Interviewer: What surface of the target does the binder cover?

Designer: A mostly helical face of Prp, a ribosomal processing cysteine protease from an Oscillospiraceae bacterium, with hydrophobic side chains in the middle and charges around the edge. Every structure and binding outcome here is a computer prediction, not a laboratory measurement.

Interviewer: The target sequence is: MITAVFYKKGSDFSGFRVSGHAGYDDHGFDIVCASVSSAVELTADLITDSFKFKAETEVADNAVTLKIAEISEENQKTASKIIEGLKVHLDFLGKSFERTIKTKISEV

The starting binder is: SESESDDDDEEDYEILLSLALRFFEALADGDFEKAEEVAEEFMEFASKISGSSPRRRRLVSRFAALATAFKIALEKERS

Predicted structure:
Amino acid sequence: MITAVFYKKGSDFSGFRVSGHAGYDDHGFDIVCASVSSAVELTADLITDSFKFKAETEVADNAVTLKIAEISEENQKTASKIIEGLKVHLDFLGKSFERTIKTKISEV
Amino acid sequence: SESESDDDDEEDYEILLSLALRFFEALADGDFEKAEEVAEEFMEFASKISGSSPRRRRLVSRFAALATAFKIALEKERS
């Protein structure tokens, strides 16, 4: 089971924590693992490497955490859209591949 | 006489980056038809440009993996 917690401040997404793995079994879960890994990596690269937004990142054995730091209001809206896009993607995958992904929002 | 410059790679990267952003924005808006159109535009543009820098290869590879899973999920929901 992949667990994705999305941090939200008011109307803006401010970060995420994606942890776990889809399990060791059939072909459908391999696609989910690959997609989640690629989506998380792309999202982190867009925010930190491409747009160079200030963010804290933490990579552990089984978890990736990204939290937007102090950035301009305009840049915060852009980062929020990118993070929301990630959430919608994972929600859609979890609907299509049942019991693989759980998403939730945590107000901060 | 004429030759292409390094500016072409920078322009190509910026176009791909803009398309990737538009894809996430369409997803955030819940507009899956638009997201699909943008993903196809991204992959078509990526297939037409020559050469490849490491940053461009990384962006295309990660986007392609994401877009593939998105299309599979779309086909699953439409069936």
């Amino acid at each position: 089971m992949i667990t994705a917690v999305f941090y939200k401040k008011g109307s803006d997404f401010s970060g995420f924590r994606v942890s776990g793995h889809a399990g060791y079994d059939d072909h459908g879960f391999d696609i989910v693992c690959a997609s989640v890994s690629s989506a998380v990596e792309l999202t982190a690269d867009l925010i930190t490497d491409s747009f160079k937004f200030k963010a804290e990142t933490e990579v552990a054995d089984n978890a990736v955490t990204l939290k937007i730091a102090e950035i301009s209001e305009e840049n915060q809206k852009t980062a929020s859209k990118i993070i929301e896009g990630l959430k919608v993607h994972l929600d859609f995958l979890g609907k299509s591949f049942e019991r693989t992904i759980k998403t939730k929002i945590s107000e901060v | 006489s004429e030759s292409e410059s390094d500016d072409d790679d920078e322009e190509d990267y910026e176009i791909l980056l803009s398309l990737a952003l538009r894809f996430f924005e369409a997803l955030a808006d819940g507009d899956f038809e638009k997201a699909e159109e943008v993903a196809e535009e991204f992959m078509e543009f990526a297939s037409k440009i020559s050469g490849s820098s490491p940053r461009r290869r990384r962006l295309v590879s990660r986007f392609a993996a994401l877009a593939t899973a998105f299309k599979i999920a779309l086909e699953k929901e439409r069936s």

How do they meet?

Designer: The binder has three helices. Its first lays L17, L21, F24 and L27 against a patch including target L46, I82 and V88. Its second contributes F32, and its third runs from target D45 toward F92 and S96. This design is our baseline until a candidate improves on it.

Interviewer: After L21M/F70I, does predicted binding go down?

Designer: Yes, it goes down. Binder M21 keeps target I82 and adds F51 and T78. However, I70 touches target H89 instead of F92, and binder L27 loses target V88. Those losses may outweigh the methionine's longer reach.

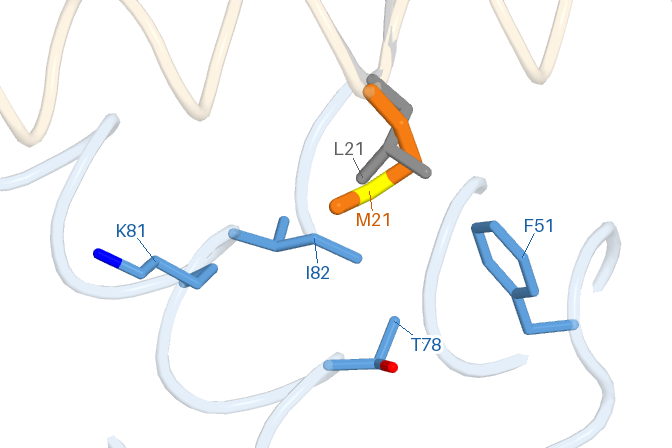
L21M near target F51, T78, K81 and I82, with the old side chain gray, the new one orange and target residues blue. Only one of the repeated predictions is pictured each time, with dashes for its possible hydrogen bonds; the text counts only contacts that most of the models share.

Interviewer: How would you categorise the predicted effect of L27T/F63M?

Designer: Affinity-reducing. Binder T27 trades target G85 for H89 while keeping V88, and M63 meets target L42 as the phenylalanine does. Binder R58 also loses its salt bridge to target D49. Neither change can be blamed separately.

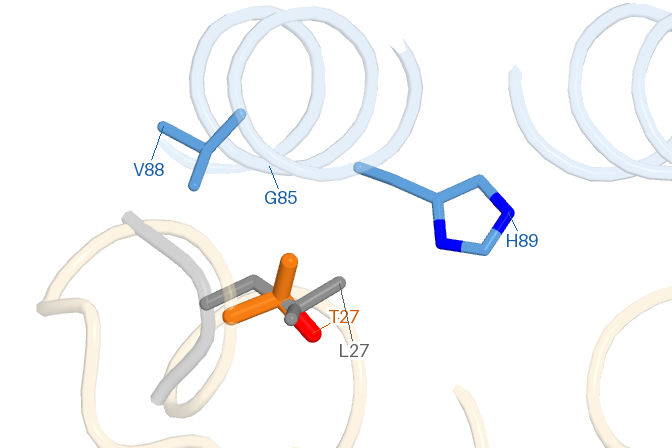
L27T beside target G85, V88 and H89.

Interviewer: Is F24E/E25D expected to hold the target more firmly than the baseline?

Designer: No, far less firmly, and no reliable binding arrangement emerges. Binder E25 only grazes target K81, whereas F24 nestles among target L42, L46, I82, G85 and L86. Burying a charge in that greasy pocket is the likely problem.

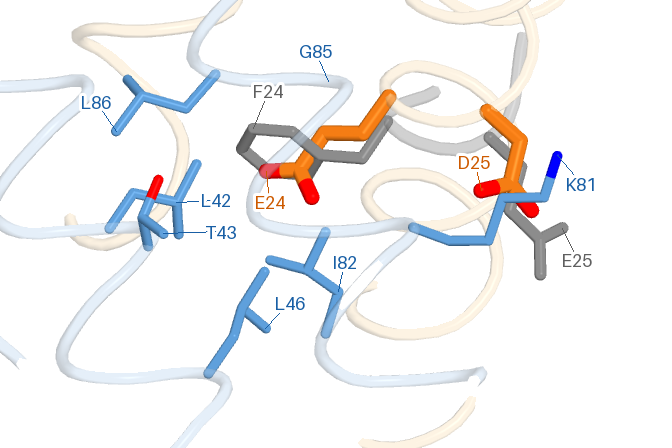
F24E/E25D laid onto the baseline pose, near target L42, L46, K81, I82 and L86.

Interviewer: Does modelled binding fall with F63Y/K76S?

Designer: Yes, sharply. Binder Y63 still meets target L42. But K76 lies against target S96 and F97 and hydrogen-bonds to the S96 backbone, which the short serine hardly reaches. The bridge from binder R58 to target D49 goes too, so either end could be responsible.

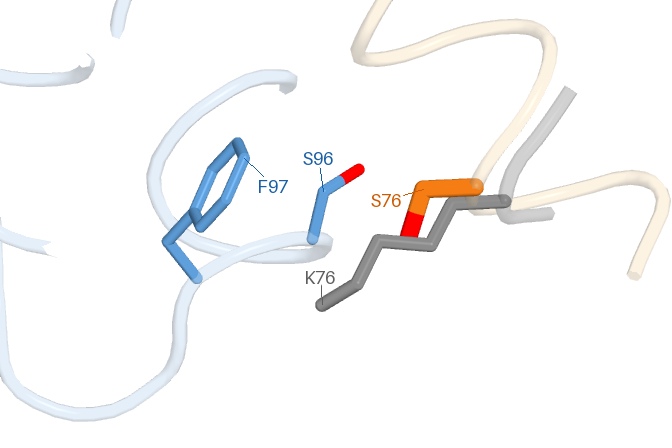
K76S beside target S96 and F97.

Interviewer: Which category does the prediction give F70L/L74V?

Designer: Affinity-reducing. Both smaller side chains still touch target F92, though perhaps they cover its ring less well. Binder L27 also slips off target V88, while binder A20 gains target L46.

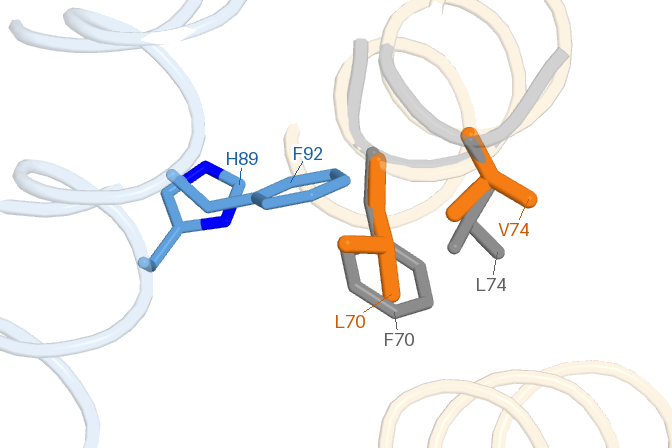
F70L/L74V near target H89 and F92.

Interviewer: Does F63R/E77R give a firmer predicted hold?

Designer: No, a looser one. Binder R63 swaps packing on target L42 for a salt bridge with E41. R77 keeps target F92 but lacks the glutamate's hydrogen bond to S96. The first helix also loses contacts, including binder F24 on target L42. The new charge pair apparently cannot compensate.

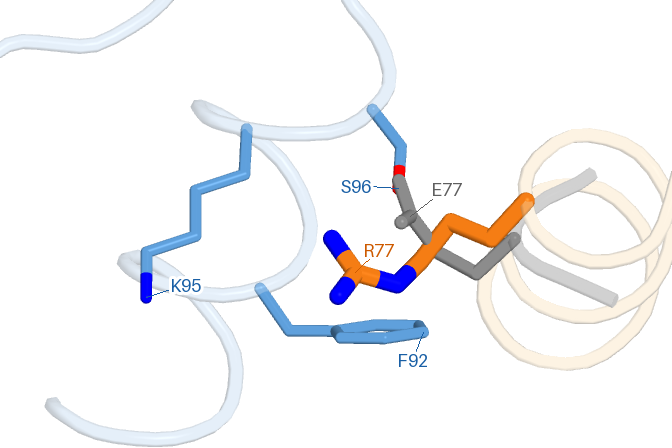
E77R near target F92, K95 and S96.

Interviewer: With L21K/F70M, does computed binding drop?

Designer: No, it stays about level, and the baseline stands. Binder K21 leaves target I82 for L46, S50 and F51, hydrogen-bonding to the S50 backbone. M70 loses target F92 and finds no lasting partner. The binder sits differently here, so this says little about either change in the original pose.

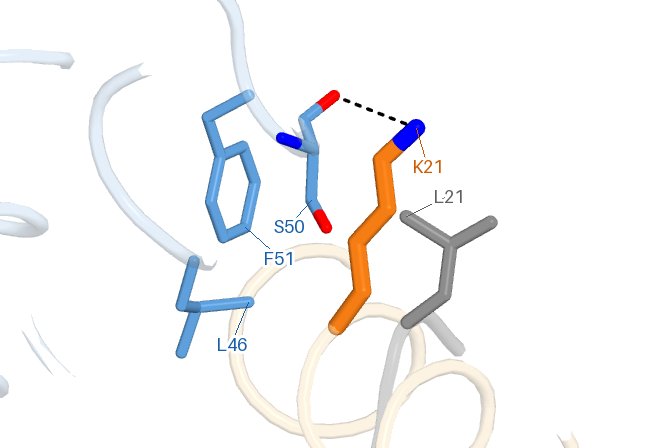
L21K with the old binder laid onto the new pose, near target L46, S50 and F51.

Interviewer: How is F70E/L74S classed in the predictions?

Designer: Affinity-reducing. Binder E70 moves from target F92 to H89, S74 stays against F92, and binder L27 loses target V88. Polar side chains are probably poor cover for an aromatic ring.

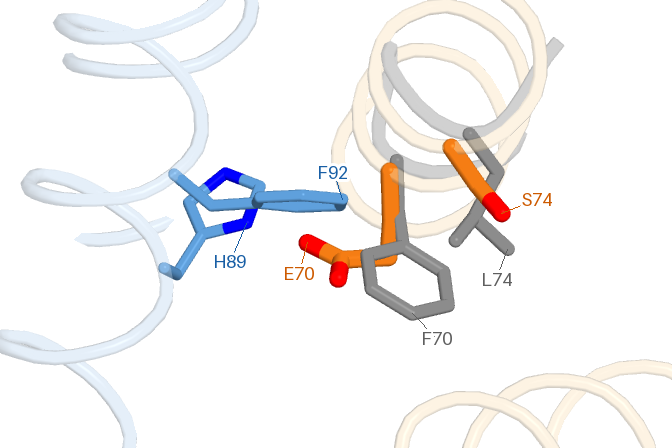
F70E/L74S near target H89 and F92.

Interviewer: Is the target modelled as more tightly held with L27T/L66Q?

Designer: No, less tightly. Binder T27 keeps target G85 and V88 and adds H89. Q66 gives up target H89, touches L42 and hydrogen-bonds to the backbone of A39. That bond may not repay the cost of burying an amide where leucine sits.

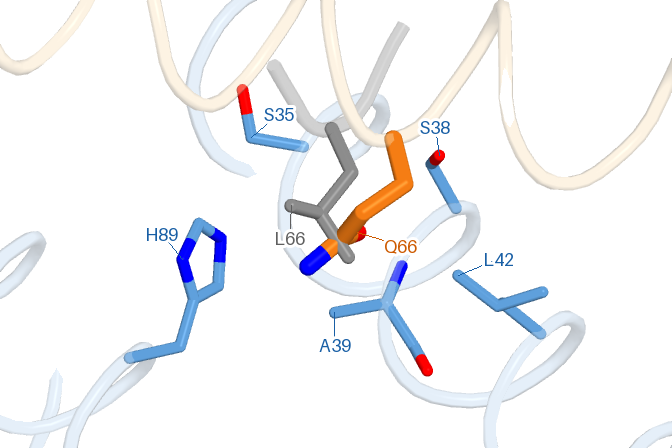
L66Q among target A39, L42 and H89.

Interviewer: Does D29K/R62H lower predicted binding?

Designer: Yes, greatly, leaving no trustworthy pose. In the baseline, binder D29 pairs with target K81, and binder R62 with target E41 and D45. Lysine would put like charges together, and histidine is shorter than arginine and mostly neutral. Their separate effects are unknown.

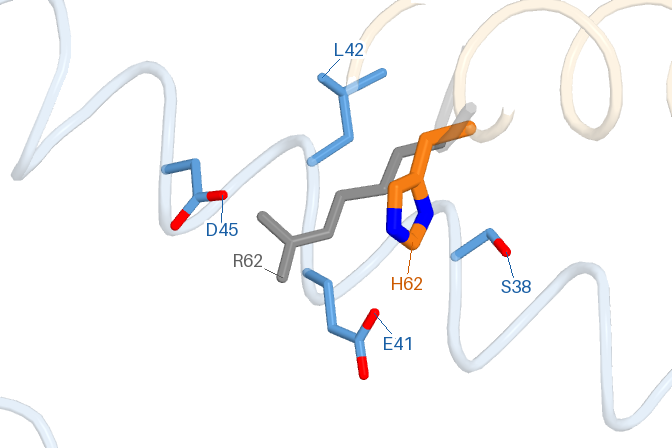
R62H laid onto the baseline pose, near target E41, L42 and D45.

Interviewer: What is the predicted category for L27K/F70M?

Designer: Strongly affinity-reducing. Binder K27 hydrogen-bonds to target H89 but abandons G85 and V88, while M70 merely brushes target H89 and F92. Losing neighbouring hydrophobic contacts together plausibly explains it.

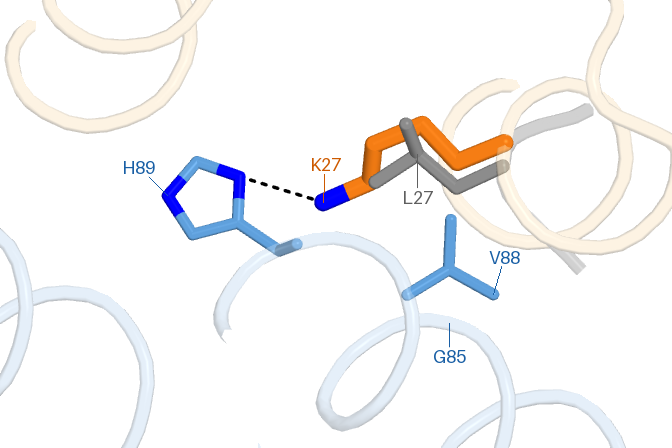
L27K beside target G85, V88 and H89.

Interviewer: Should we expect a firmer grip from L66R/A69F?

Designer: No, a weaker one is predicted. Binder R66 adds hydrogen bonds to target T43, H89 and the G85 backbone, and F69 spreads beyond target S35 to I31, A34 and S38. Yet binder L27, R58 and F63 lose target V88, D45 and L42 respectively. The added bulk may disturb the surrounding fit.

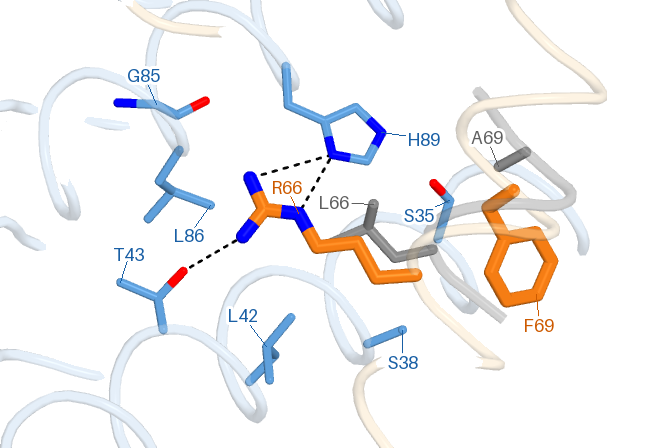
L66R/A69F among target S35, S38, T43, G85 and H89.

Interviewer: Does modelled binding decline after I72W/L74F?

Designer: Yes, it declines. Binder W72 keeps target I31 and adds F97, and F74 touches target F92 as the leucine does. The contacts don't explain the drop.

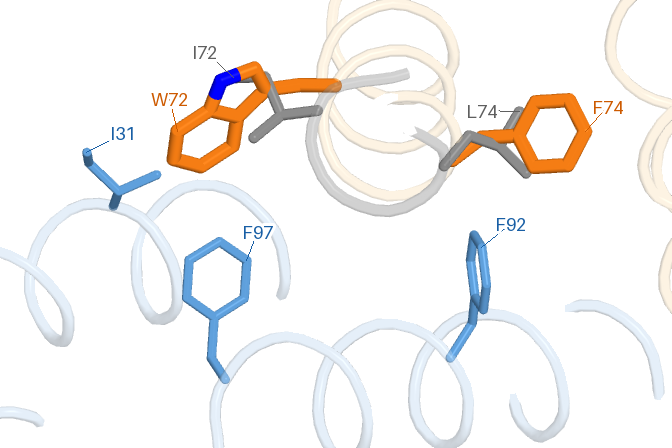
I72W/L74F near target I31, F92 and F97.

Interviewer: How would you class the computed effect of R62N/A65G?

Designer: Affinity-enhancing, so this candidate becomes the baseline. Binder N62 gives up arginine's salt bridges to target E41 and D45, but still rests on E41 and L42 and adds S38. G65, like the alanine, scarcely touches the target, and binder A69 loses target S35. Smaller residues might let the third helix settle better, though the contacts don't establish that.

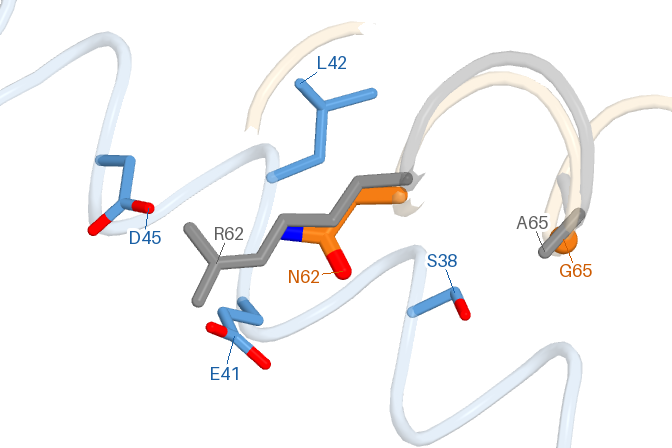
R62N/A65G near target S38, E41, L42 and D45.

Interviewer: Is F32N/L66Q predicted to bind more firmly than this baseline?

Designer: No, much less firmly. Binder F32 covers target V88 and F92, while N32 only skims F92. Q66 retains the leucine's partners, target A39 and H89. Losing the ring looks costly, but the glutamine, also present in an earlier weaker candidate, may contribute.

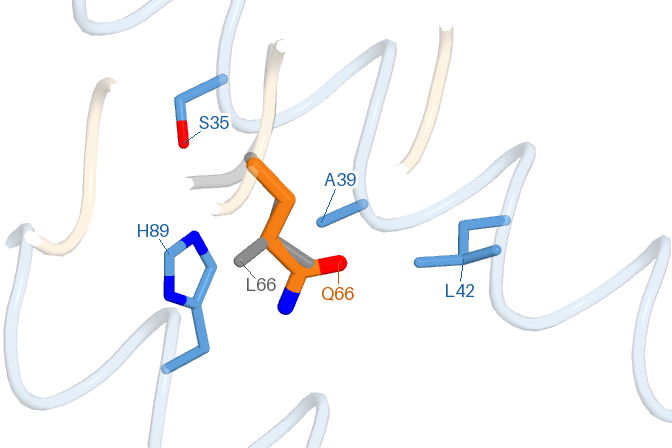
L66Q among target S35, A39, L42 and H89.

Interviewer: After L27T/M43F, does predicted binding go down?

Designer: No, it goes up, and both changes join the baseline. Binder T27 adds target H89 to G85 and V88. Binder F24 gains target T43, A28 gains target K81, and the G65 backbone hydrogen-bonds to target S35. Binder position 43, in the second helix, has no stable target contact before or after, so any effect is presumably indirect. Since L27T also appears in weaker candidates, the threonine alone cannot take the credit.

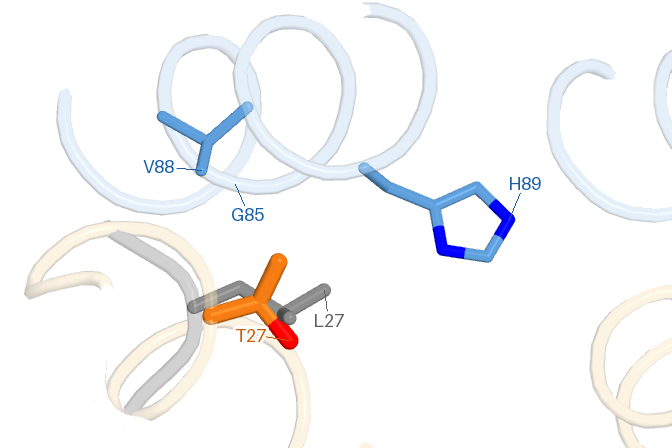
L27T beside target G85, V88 and H89.

Interviewer: Which design is best overall?

Designer: The one carrying L27T/M43F/R62N/A65G, with a confidently modelled interface and better predicted binding than the start.

Its sequence is: SESESDDDDEEDYEILLSLALRFFEATADGDFEKAEEVAEEFFEFASKISGSSPRRRRLVSNFAGLATAFKIALEKERS

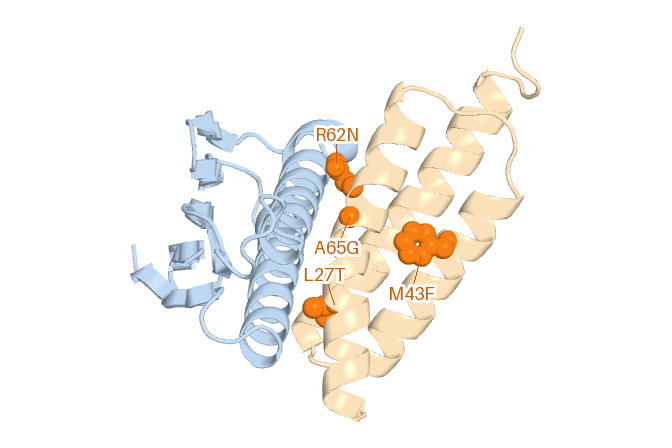
The whole final complex, with the target pale blue, the binder pale orange and side chains that differ from the start as orange spheres.

Interviewer: So what does this target want from a binder?

Designer: The changes come in pairs, so single positions are inferences. The predictions favor a hydrophobic centre: binder F24 in the pocket around target L46 and I82, F63 on target L42, and L66 between target A39 and H89. Around target F92, they favor aromatic rings at binder 32 and 70 and leucine at 74. Binder 27 suits leucine or, in the final setting, threonine against target V88.

At the edges, they favor keeping binder D29 opposite target K81, R58 opposite target D45 and D49, and the long K76 reaching target S96. Asparagine at binder 62 with glycine at 65 does better than arginine with alanine, so not every salt bridge needs saving.

They disfavor charged or amide side chains in the hydrophobic centre, stripping the cover from target F92, and adding bulk along the third helix, even when it brings new contacts.